# Varying a minibinder against a Clostridiales histidine kinase

The target is a histidine kinase from a Clostridiales bacterium, possibly just one domain of it.

Target sequence: MVKLDQKEVPLNFKELDLNEMLEGIIKRLLPLAKEKNIHIRYEKVKDITATVDEMKLTLAVANLVDNAIKYTPEGGEVEMKLDADHQNVFISVADTGIGIPDDEVARVFERFYRVDKTRDRETGGTGLGLSITHSTIMMHNGSIKVYSKEDEGTTILVRIPIRQNVS

Starting binder sequence: MSEAERLERELRELAERFERRHPGLYKVYIVPNPNDPNSYNAVVRRPDGTVIAATVRDAEEFREFLREVEQ

Structure prediction before any mutation:
């Protein structure tokens, strides 16, 4: 109902094991992280299943991890966490990278989406269409929060309802 | 006035009140979301240099965002 005057393809919501999703993303991106001597940390704490669009959500989170690796200098670290309460799932991607420079603070989401979109178009490759990450989370009725400090790193926190109400 | 204009005005008023409660300590930015015309990207720098940002869809979400920023 939110976008009544727009044409859009509905999400394909199905039950998904989010631990398996994250482990798959890490496995695919591990070679890239190893090339930069970046350590990826993820520890399963509990079983978490949610109703999501597997393909779109996997791509959205993979773009976040890819971005974390890109902006983290050699020898750094990327930490992923998965948690939930009775209403929401929380996915965290934290890096020890360069953070957001003082002169780019107001444009934090633009750096997140626009730069990678341009490179993706030119190369057809590693950018992975990061421009859709934010819209995918919004279409799941979720939210994205960014915490960053220059030269200390960036944390992206994604919140998604465990279940999607059908209306 | 349109719903979008009403929301933007309300967010700006909340941001101004927040900044007045904390003179010189915070900068609040409210930026249209190019990927969703019904939402805004809120960005704040804390006094310790930490940047917190989130997308908000209404005034209630923005109030929650500002409460988190104060903590």
């Amino acid at each position: 109902m939110v976008k009544l005057d727009q044409k859009e393809v509905p999400l394909n919501f199905k039950e998904l094991d989010l631990n398996e999703m994250l482990e798959g993303i890490i496995k695919r991106l591990l070679p890239l992280a190893k090339e930069k001597n970046i350590h990826i940390r993820y520890e399963k704490v509990k079983d978490i299943t949610a109703t999501v669009d597997e393909m779109k959500l996997t791509l959205a989170v993979a773009n976040l991890v890819d971005n974390a690796i890109k902006y983290t200098p050699e020898g750094g670290e990327v930490e992923m966490k998965l948690d939930a309460d009775h209403q929401n799932v929380f996915i965290s991607v934290a890096d020890t990278g360069i953070g957001i420079p003082d002169d780019e603070v107001a444009r934090v989401f633009e750096r997140f989406y626009r730069v990678d979109k341009t490179r993706d178009r030119e190369t057809g490759g590693t950018g992975l269409g990061l421009s859709i990450t934010h819209s995918t989370i919004m279409m799941h009725n979720g939210s994205i929060k960014v915490y960053s400090k220059e030269d200390e790193g960036t944390t992206i926190l994604v919140r998604i309802p465990i279940r999607q109400n059908v209306s | 006035m349109s719903e979008a204009e009403r929301l933007e005005r309300e967010l700006r008023e909340l941001a101004e009140r927040f900044e007045r409660r904390h003179p010189g300590l915070y900068k609040v930015y409210i930026v249209p979301n190019p990927n969703d015309p019904n939402s805004y990207n809120a960005v704040v720098r804390r006094p310790d240099g930490t940047v917190i940002a989130a997308t908000v869809r209404d005034a209630e979400e923005f109030r929650e965002f500002l409460r988190e920023v104060e903590q």

Every structure here is a computed model, and every verdict on binding comes from a predicted score rather than a measurement.

## Tyr29Leu + Ile52Lys

In the starting binder, Tyr29 rests against target Ala106 and Ile52 against target Tyr147. The variant is far inferior by the score, so the starting design remains the parent sequence. No reliable bound arrangement emerges, leaving no new contacts to interpret.

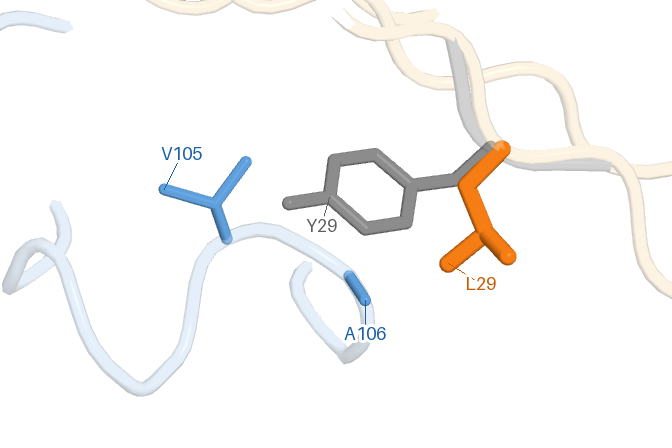
Tyr29Leu, overlaid on the parent's pose near target Val105 and Ala106, with the old side chain gray, the new one orange and target residues blue. These views use one predicted model apiece and draw its polar contacts as dashes; the text goes by what most predictions agree on, which may be fewer bonds.

## Arg45Lys

Binder Arg45, on the second strand, forms a salt bridge and a hydrogen bond with target Asp102 and touches Val105. Predicted binding is stronger, and this variant becomes the parent sequence. Lysine keeps only the salt bridge, which suggests that positive charge is what counts. The contacts do not explain the gain itself.

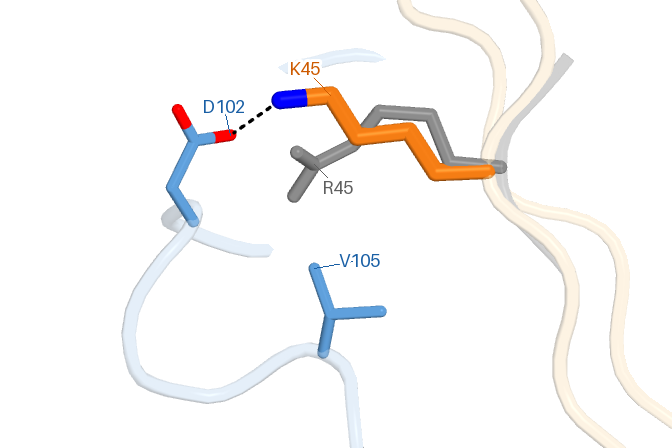
Arg45Lys beside target Asp102 and Val105.

## Tyr29Arg + Val43Thr + Lys45Asn

Binder Tyr29 lies against target Val105 and Ala106, Val43 against Val105 and Val108, and Lys45 pairs with Asp102. The variant is inferior by the score and is dropped. Arg29 finds no lasting partner, Thr43 touches Ala106, and Asn45 only grazes Asp102. Losing a salt bridge and putting a hydroxyl on a nonpolar patch could both contribute.

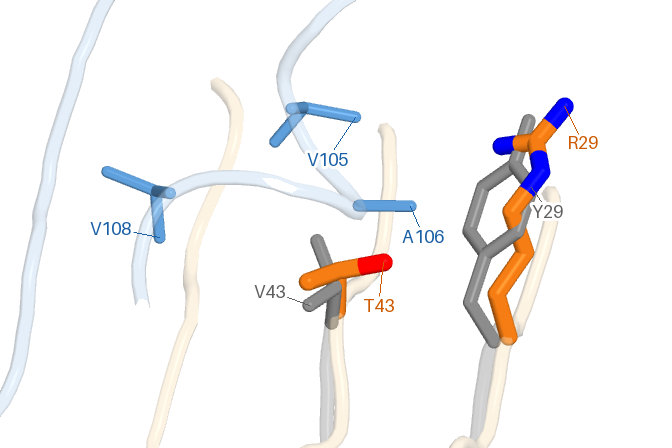
Val43Thr and Tyr29Arg with target Val105, Ala106 and Val108.

## Arg46Lys + Thr50Glu

Binder Arg46 has no persistent target contact, while Thr50 brushes target Ser148 and Lys149. Predicted binding weakens, and the parent sequence stays. Lys46 is equally unengaged, and Glu50 skims target residues 147 to 149 without forming a salt bridge. These contacts offer no clear cause.

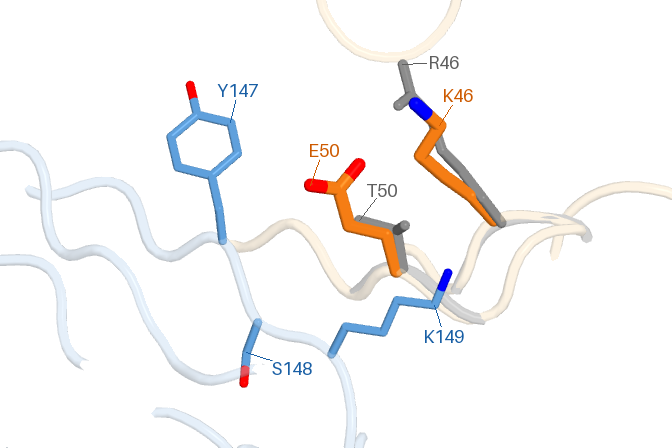
Thr50Glu and Arg46Lys with target Tyr147, Ser148 and Lys149.

## Tyr29Arg + Val51Asn + Ala54Thr

Binder Tyr29 contacts target Val105 and Ala106. On the third strand, Val51 touches target Val105 and pairs backbones with Ser148, while Ala54 hardly reaches Phe109, Ile144 and Lys145. This variant is superior by the score and becomes the parent sequence.

Arg29 now hydrogen-bonds to the backbone of target Asp102, and Thr54 to that of Ile144. Asn51 keeps the strand pairing and adds a hydrogen bond to Asp102. Satisfying these polar groups plausibly outweighs some lost packing on target Val108 and Phe109, though no single change can take the credit.

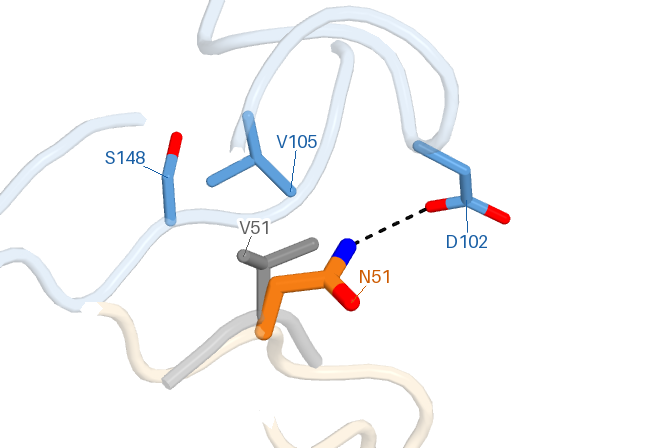
Val51Asn among target Asp102, Val105 and Ser148.

## Gly49Glu + Thr54Phe + Arg57Leu

Binder Gly49 grazes target Ser148 and Lys149, Thr54 bonds to the Ile144 backbone, and Arg57 leans on Met138. With weaker predicted binding, the variant is set aside. Leu57 still meets Met138, but Phe54 trades its hydrogen bond for contact with Lys145. Glu49 touches Lys149 yet sits near Asp102, so charge repulsion may add to the cost.

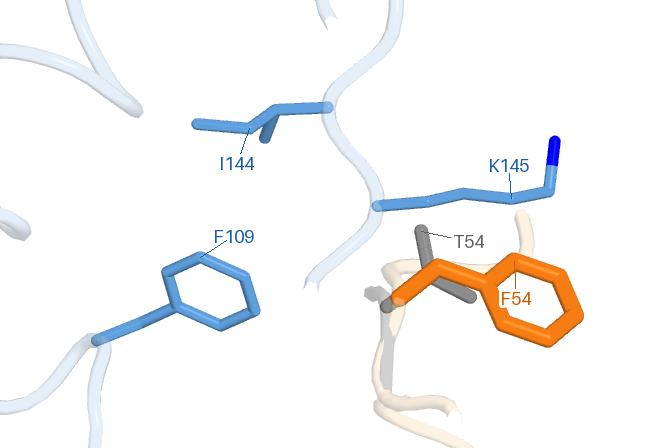
Thr54Phe near target Phe109, Ile144 and Lys145.

## Val43Met

Binder Val43 sits against target Val105 and Ala106. Methionine is inferior by the score, so valine stays. Met43 reaches only Ala106, and binder Arg29 and Asn41 lose their hydrogen bonds to the target backbone. The longer side chain probably disturbs a close fit: being hydrophobic is not enough here.

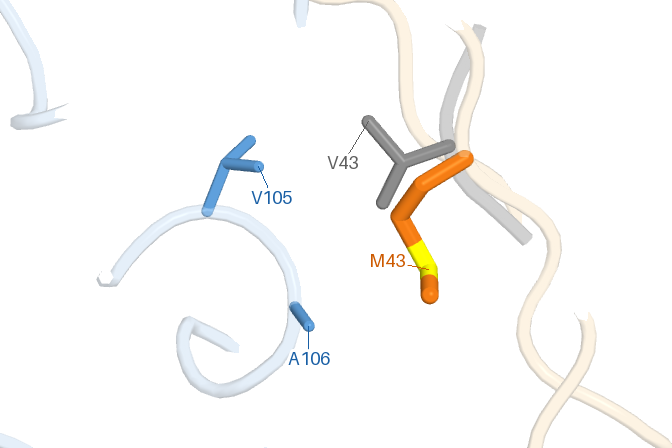
Val43Met beside target Val105 and Ala106.

## Val43Leu + Asn51Asp + Thr54Ile

Binder Val43 contacts target Val105 and Ala106, while Asn51 and Thr54 hydrogen-bond to target Asp102 and Ile144. Predicted binding is much weaker, and the changes are discarded. The model gives no trustworthy placement, so explanations are tentative: Asp51 would face another negative charge, and Ile54 has no hydroxyl to offer.

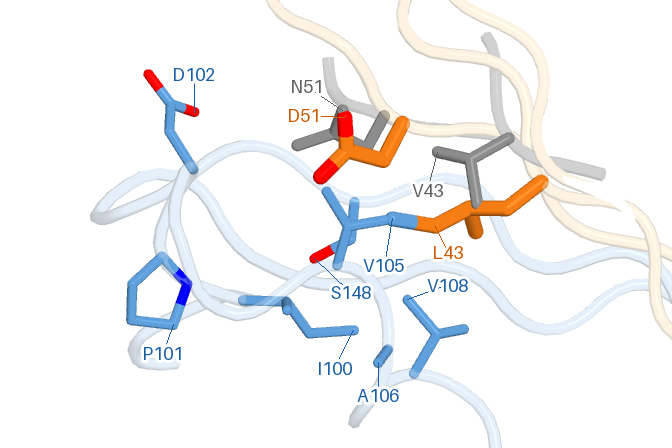
Asn51Asp and Val43Leu with target residues including Asp102, Val105, Ala106 and Ser148.

## Arg29Glu + Thr54Ile + Glu68Ala

Binder Arg29 and Thr54 bond to the target backbone at Asp102 and Ile144. Glu68, on the binder's second helix, forms salt bridges with target Lys145 and Arg159. The variant proves far inferior by the score and is not kept. Glu29 merely brushes Ala106, Ile54 rests on Lys145, and Ala68 loses touch with the target. Removing all these polar links together probably explains the fall.

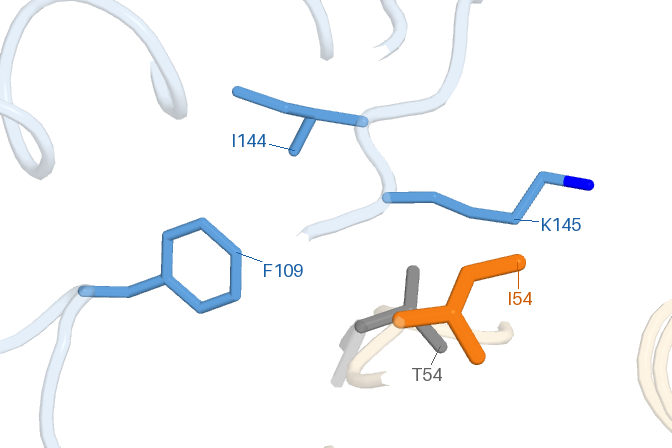
Thr54Ile near target Phe109, Ile144 and Lys145.

## Asn33Arg + Ile52Val

In the parent sequence, loop residue Asn33 has no stable partner, and Ile52 lies on target Tyr147. Predicted binding strengthens, making this the new parent sequence. Arg33 forms a salt bridge with target Glu110, which also gains a hydrogen bond from binder Asn41, while Val52 preserves the Tyr147 contact. The new charge pair is a likely benefit, but neither change is tested alone.

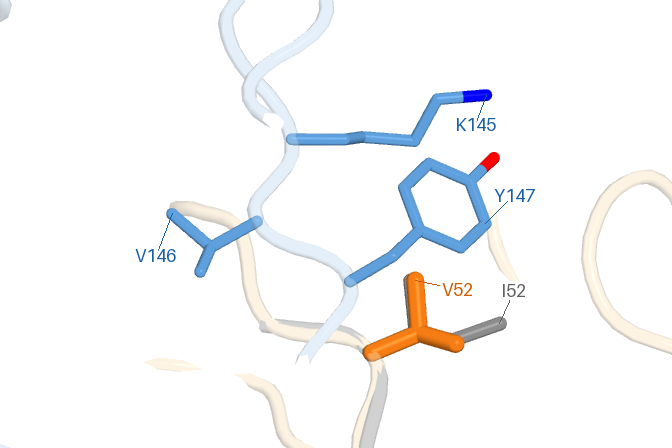
Ile52Val alongside target Lys145, Val146 and Tyr147.

## Arg33Glu + Val43Leu + Asn51Arg

Binder Arg33 pairs with target Glu110, Val43 touches Val105 and Ala106, and Asn51 bonds to Asp102 and Ser148. By the score the variant is far inferior, and the parent sequence stands. Arg51 gains a salt bridge to Asp102 and Leu43 retains its contacts, but Glu33 leaves Glu110 and binder Arg29 loses its hydrogen bond. Charge reversal at position 33 and crowding by the larger residues are plausible causes.

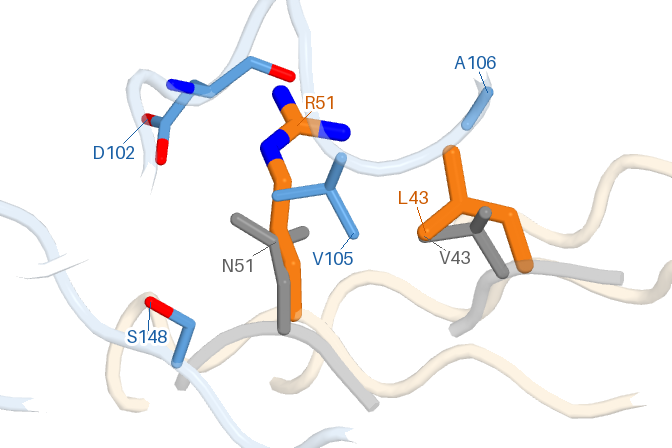
Asn51Arg and Val43Leu with target Asp102, Val105, Ala106 and Ser148.

## Val43Met + Thr54Phe

Binder Val43 covers target Val105 and Ala106, and Thr54 bonds to the Ile144 backbone. Predicted binding becomes much weaker, so neither change survives. Met43 again misses Val105, and Phe54 lies on target Ser143 and Lys145 without the hydrogen bond. Methionine alone is already unfavorable in an earlier parent, and the bulky ring may compound that.

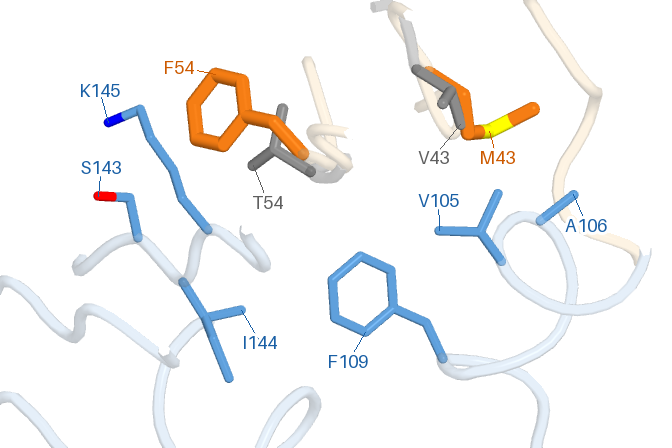
Thr54Phe and Val43Met with target residues including Val105, Ala106, Ser143 and Lys145.

## Arg29Tyr + Val52Leu

Binder Arg29 bonds to the backbone of target Asp102, and Val52 meets Tyr147. The pair is inferior by the score and is dropped. Tyr29 holds no regular contact, and although Leu52 still meets Tyr147, binder Thr50 no longer does. The missing hydrogen bond may matter, as may leucine's lower preference for strands.

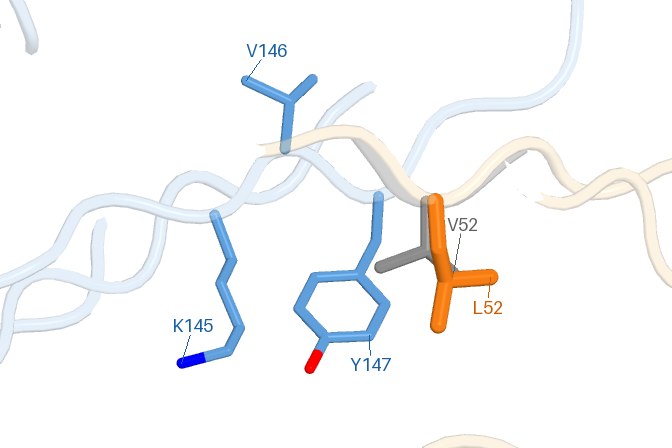
Val52Leu alongside target Lys145, Val146 and Tyr147.

## Thr50Gly + Thr55His

Binder Thr50 rests on target Tyr147, while Thr55 touches Phe109 and hydrogen-bonds to His134. Predicted binding is weaker, and both threonines stay. His55 keeps the bond to His134 but misses Phe109, and Gly50 gives up Tyr147. Reduced packing on these aromatic rings, and a more flexible strand, could account for the result.

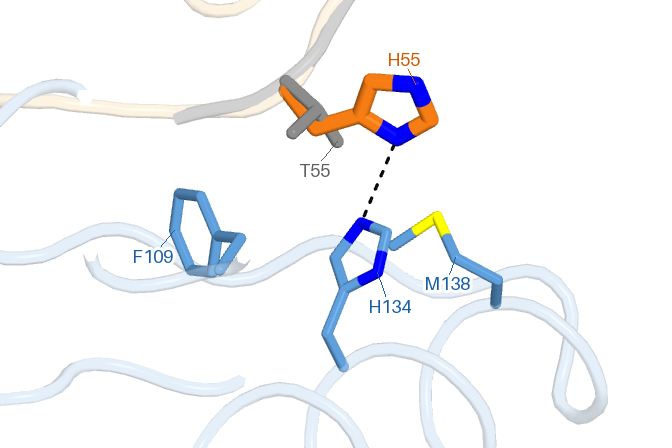
Thr55His near target Phe109, His134 and Met138.

## Asp48Gln + Phe65Asp

Binder Asp48, in a loop, hydrogen-bonds through its backbone to target Lys149, and Phe65 lies against Lys145. This variant is inferior by the score and goes no further. Gln48 keeps the backbone bond, and Asp65 gains a salt bridge to Lys145. That pairing may not repay the loss of a ring that could also support the binder's own fold.

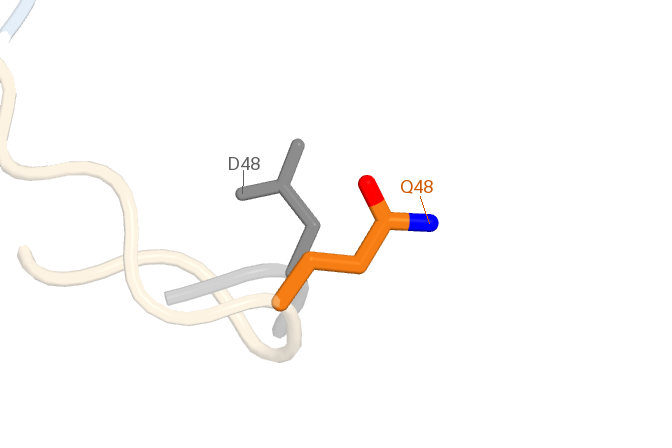
Asp48Gln, with no target residue near enough to draw.

## Asp48Met + Glu64Met

Binder Asp48 has its backbone bond to target Lys149, and Glu64 forms a salt bridge with Arg159. Much weaker predicted binding leaves the parent sequence in place. Neither methionine engages the target consistently, and binder Arg29 and Asn41 each lose a hydrogen bond. Removing anchors in both loop and helix may let the binder shift.

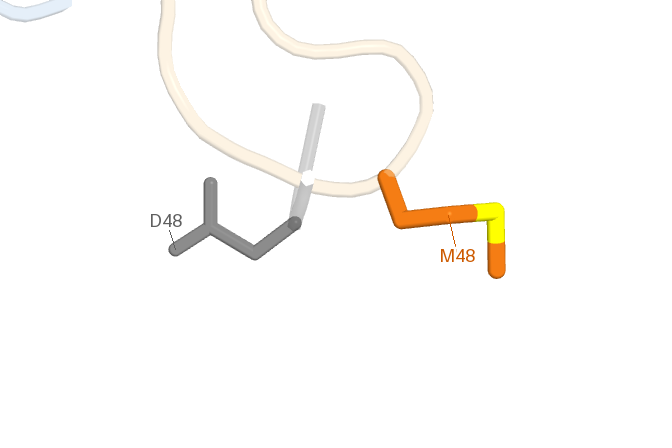
Asp48Met, with no target residue within drawing range.

## Asp48Tyr + Ala53Ile

Binder Asp48 links to target Lys149, and Ala53 pairs backbones with Val146. The variant is far inferior by the score and is discarded. Tyr48 loses the link, while Ile53 keeps the pairing and adds packing on Val105 and Val146. Binder Arg29 and Lys45 lose their bonds to target Asp102, perhaps because the added bulk props the surfaces apart.

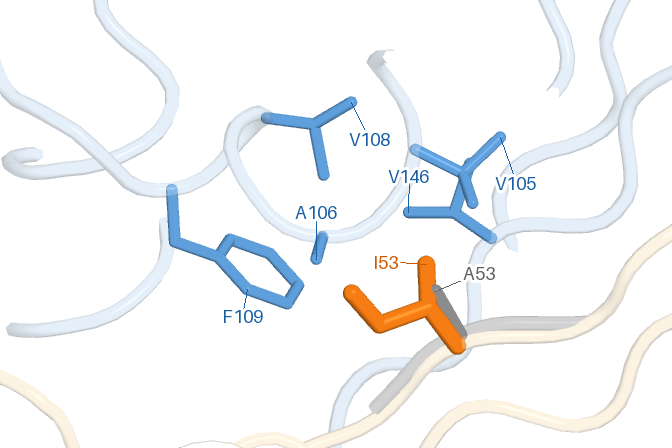
Ala53Ile among target Val105, Ala106, Val108, Phe109 and Val146.

## Lys45Glu + Arg46Gln + Val52Arg

Binder Lys45 pairs with target Asp102, Arg46 skims Tyr147, and Val52 rests on that ring. Predicted binding is far weaker, and the parent sequence is retained. Gln46 drifts out of contact and Arg52 still touches Tyr147, but Glu45 now sits close to Asp102. Turning attraction into repulsion is the likeliest cause, though it is not isolated.

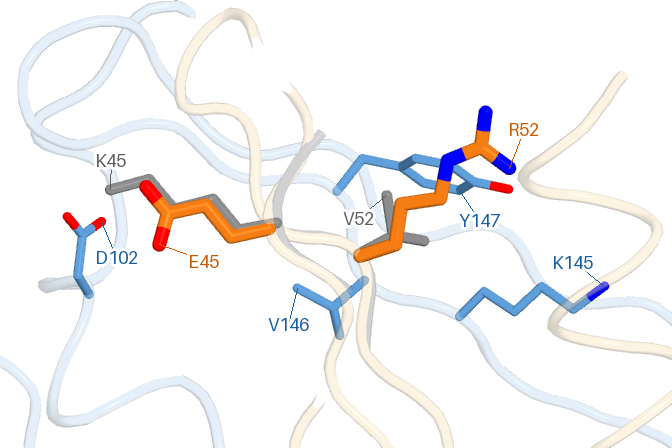
Val52Arg and Lys45Glu with target Asp102, Lys145, Val146 and Tyr147.

## What this target wants from a binder

The best design carries Tyr29Arg + Asn33Arg + Arg45Lys + Val51Asn + Ile52Val + Ala54Thr. It is far superior to the start by the score, and its interface is predicted with confidence.

Final binder sequence: MSEAERLERELRELAERFERRHPGLYKVRIVPRPNDPNSYNAVVKRPDGTNVATTVRDAEEFREFLREVEQ

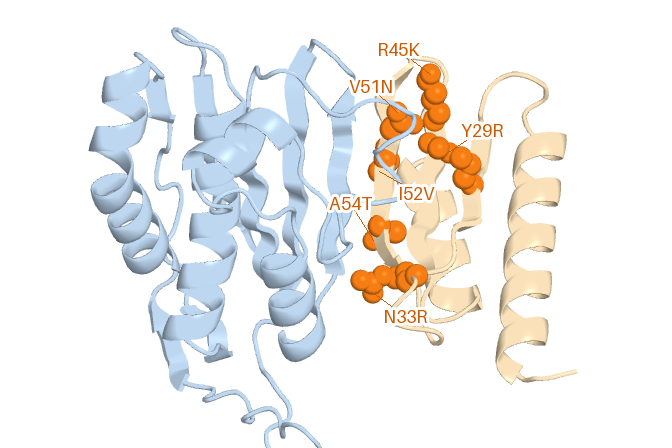
The final complex, with the target pale blue, the binder pale orange and side chains that differ from the start as orange spheres.

The predictions favor a binder strand that joins the target's own, with the backbones of binder residues 51 and 53 pairing to target Ser148 and Val146. Along it, Thr50 and Val52 cover target Tyr147, Thr54 bonds to the Ile144 backbone, and Thr55 meets Phe109 and His134. Compact side chains appear best at binder positions 43 and 53, near target Val105 and Ala106.

Around this center, the models favor complementary polar groups. Target Asp102 takes binder Lys45, Arg29 and neutral Asn51, while target Glu110 takes Arg33 and Asn41. Binder Glu64 and Glu68 answer target Arg159 and Lys145, with Phe65 against the latter, and the Asp48 loop reaches target Lys149.

The predictions argue against acidic residues near target Asp102 or Glu110, extra bulk at binder positions 43 and 53, and hydrophobic replacements at 48 and 54. Most of these lessons come from combined changes, since only Arg45Lys and Val43Met are tested alone. A new contact is not favored if it costs several established ones.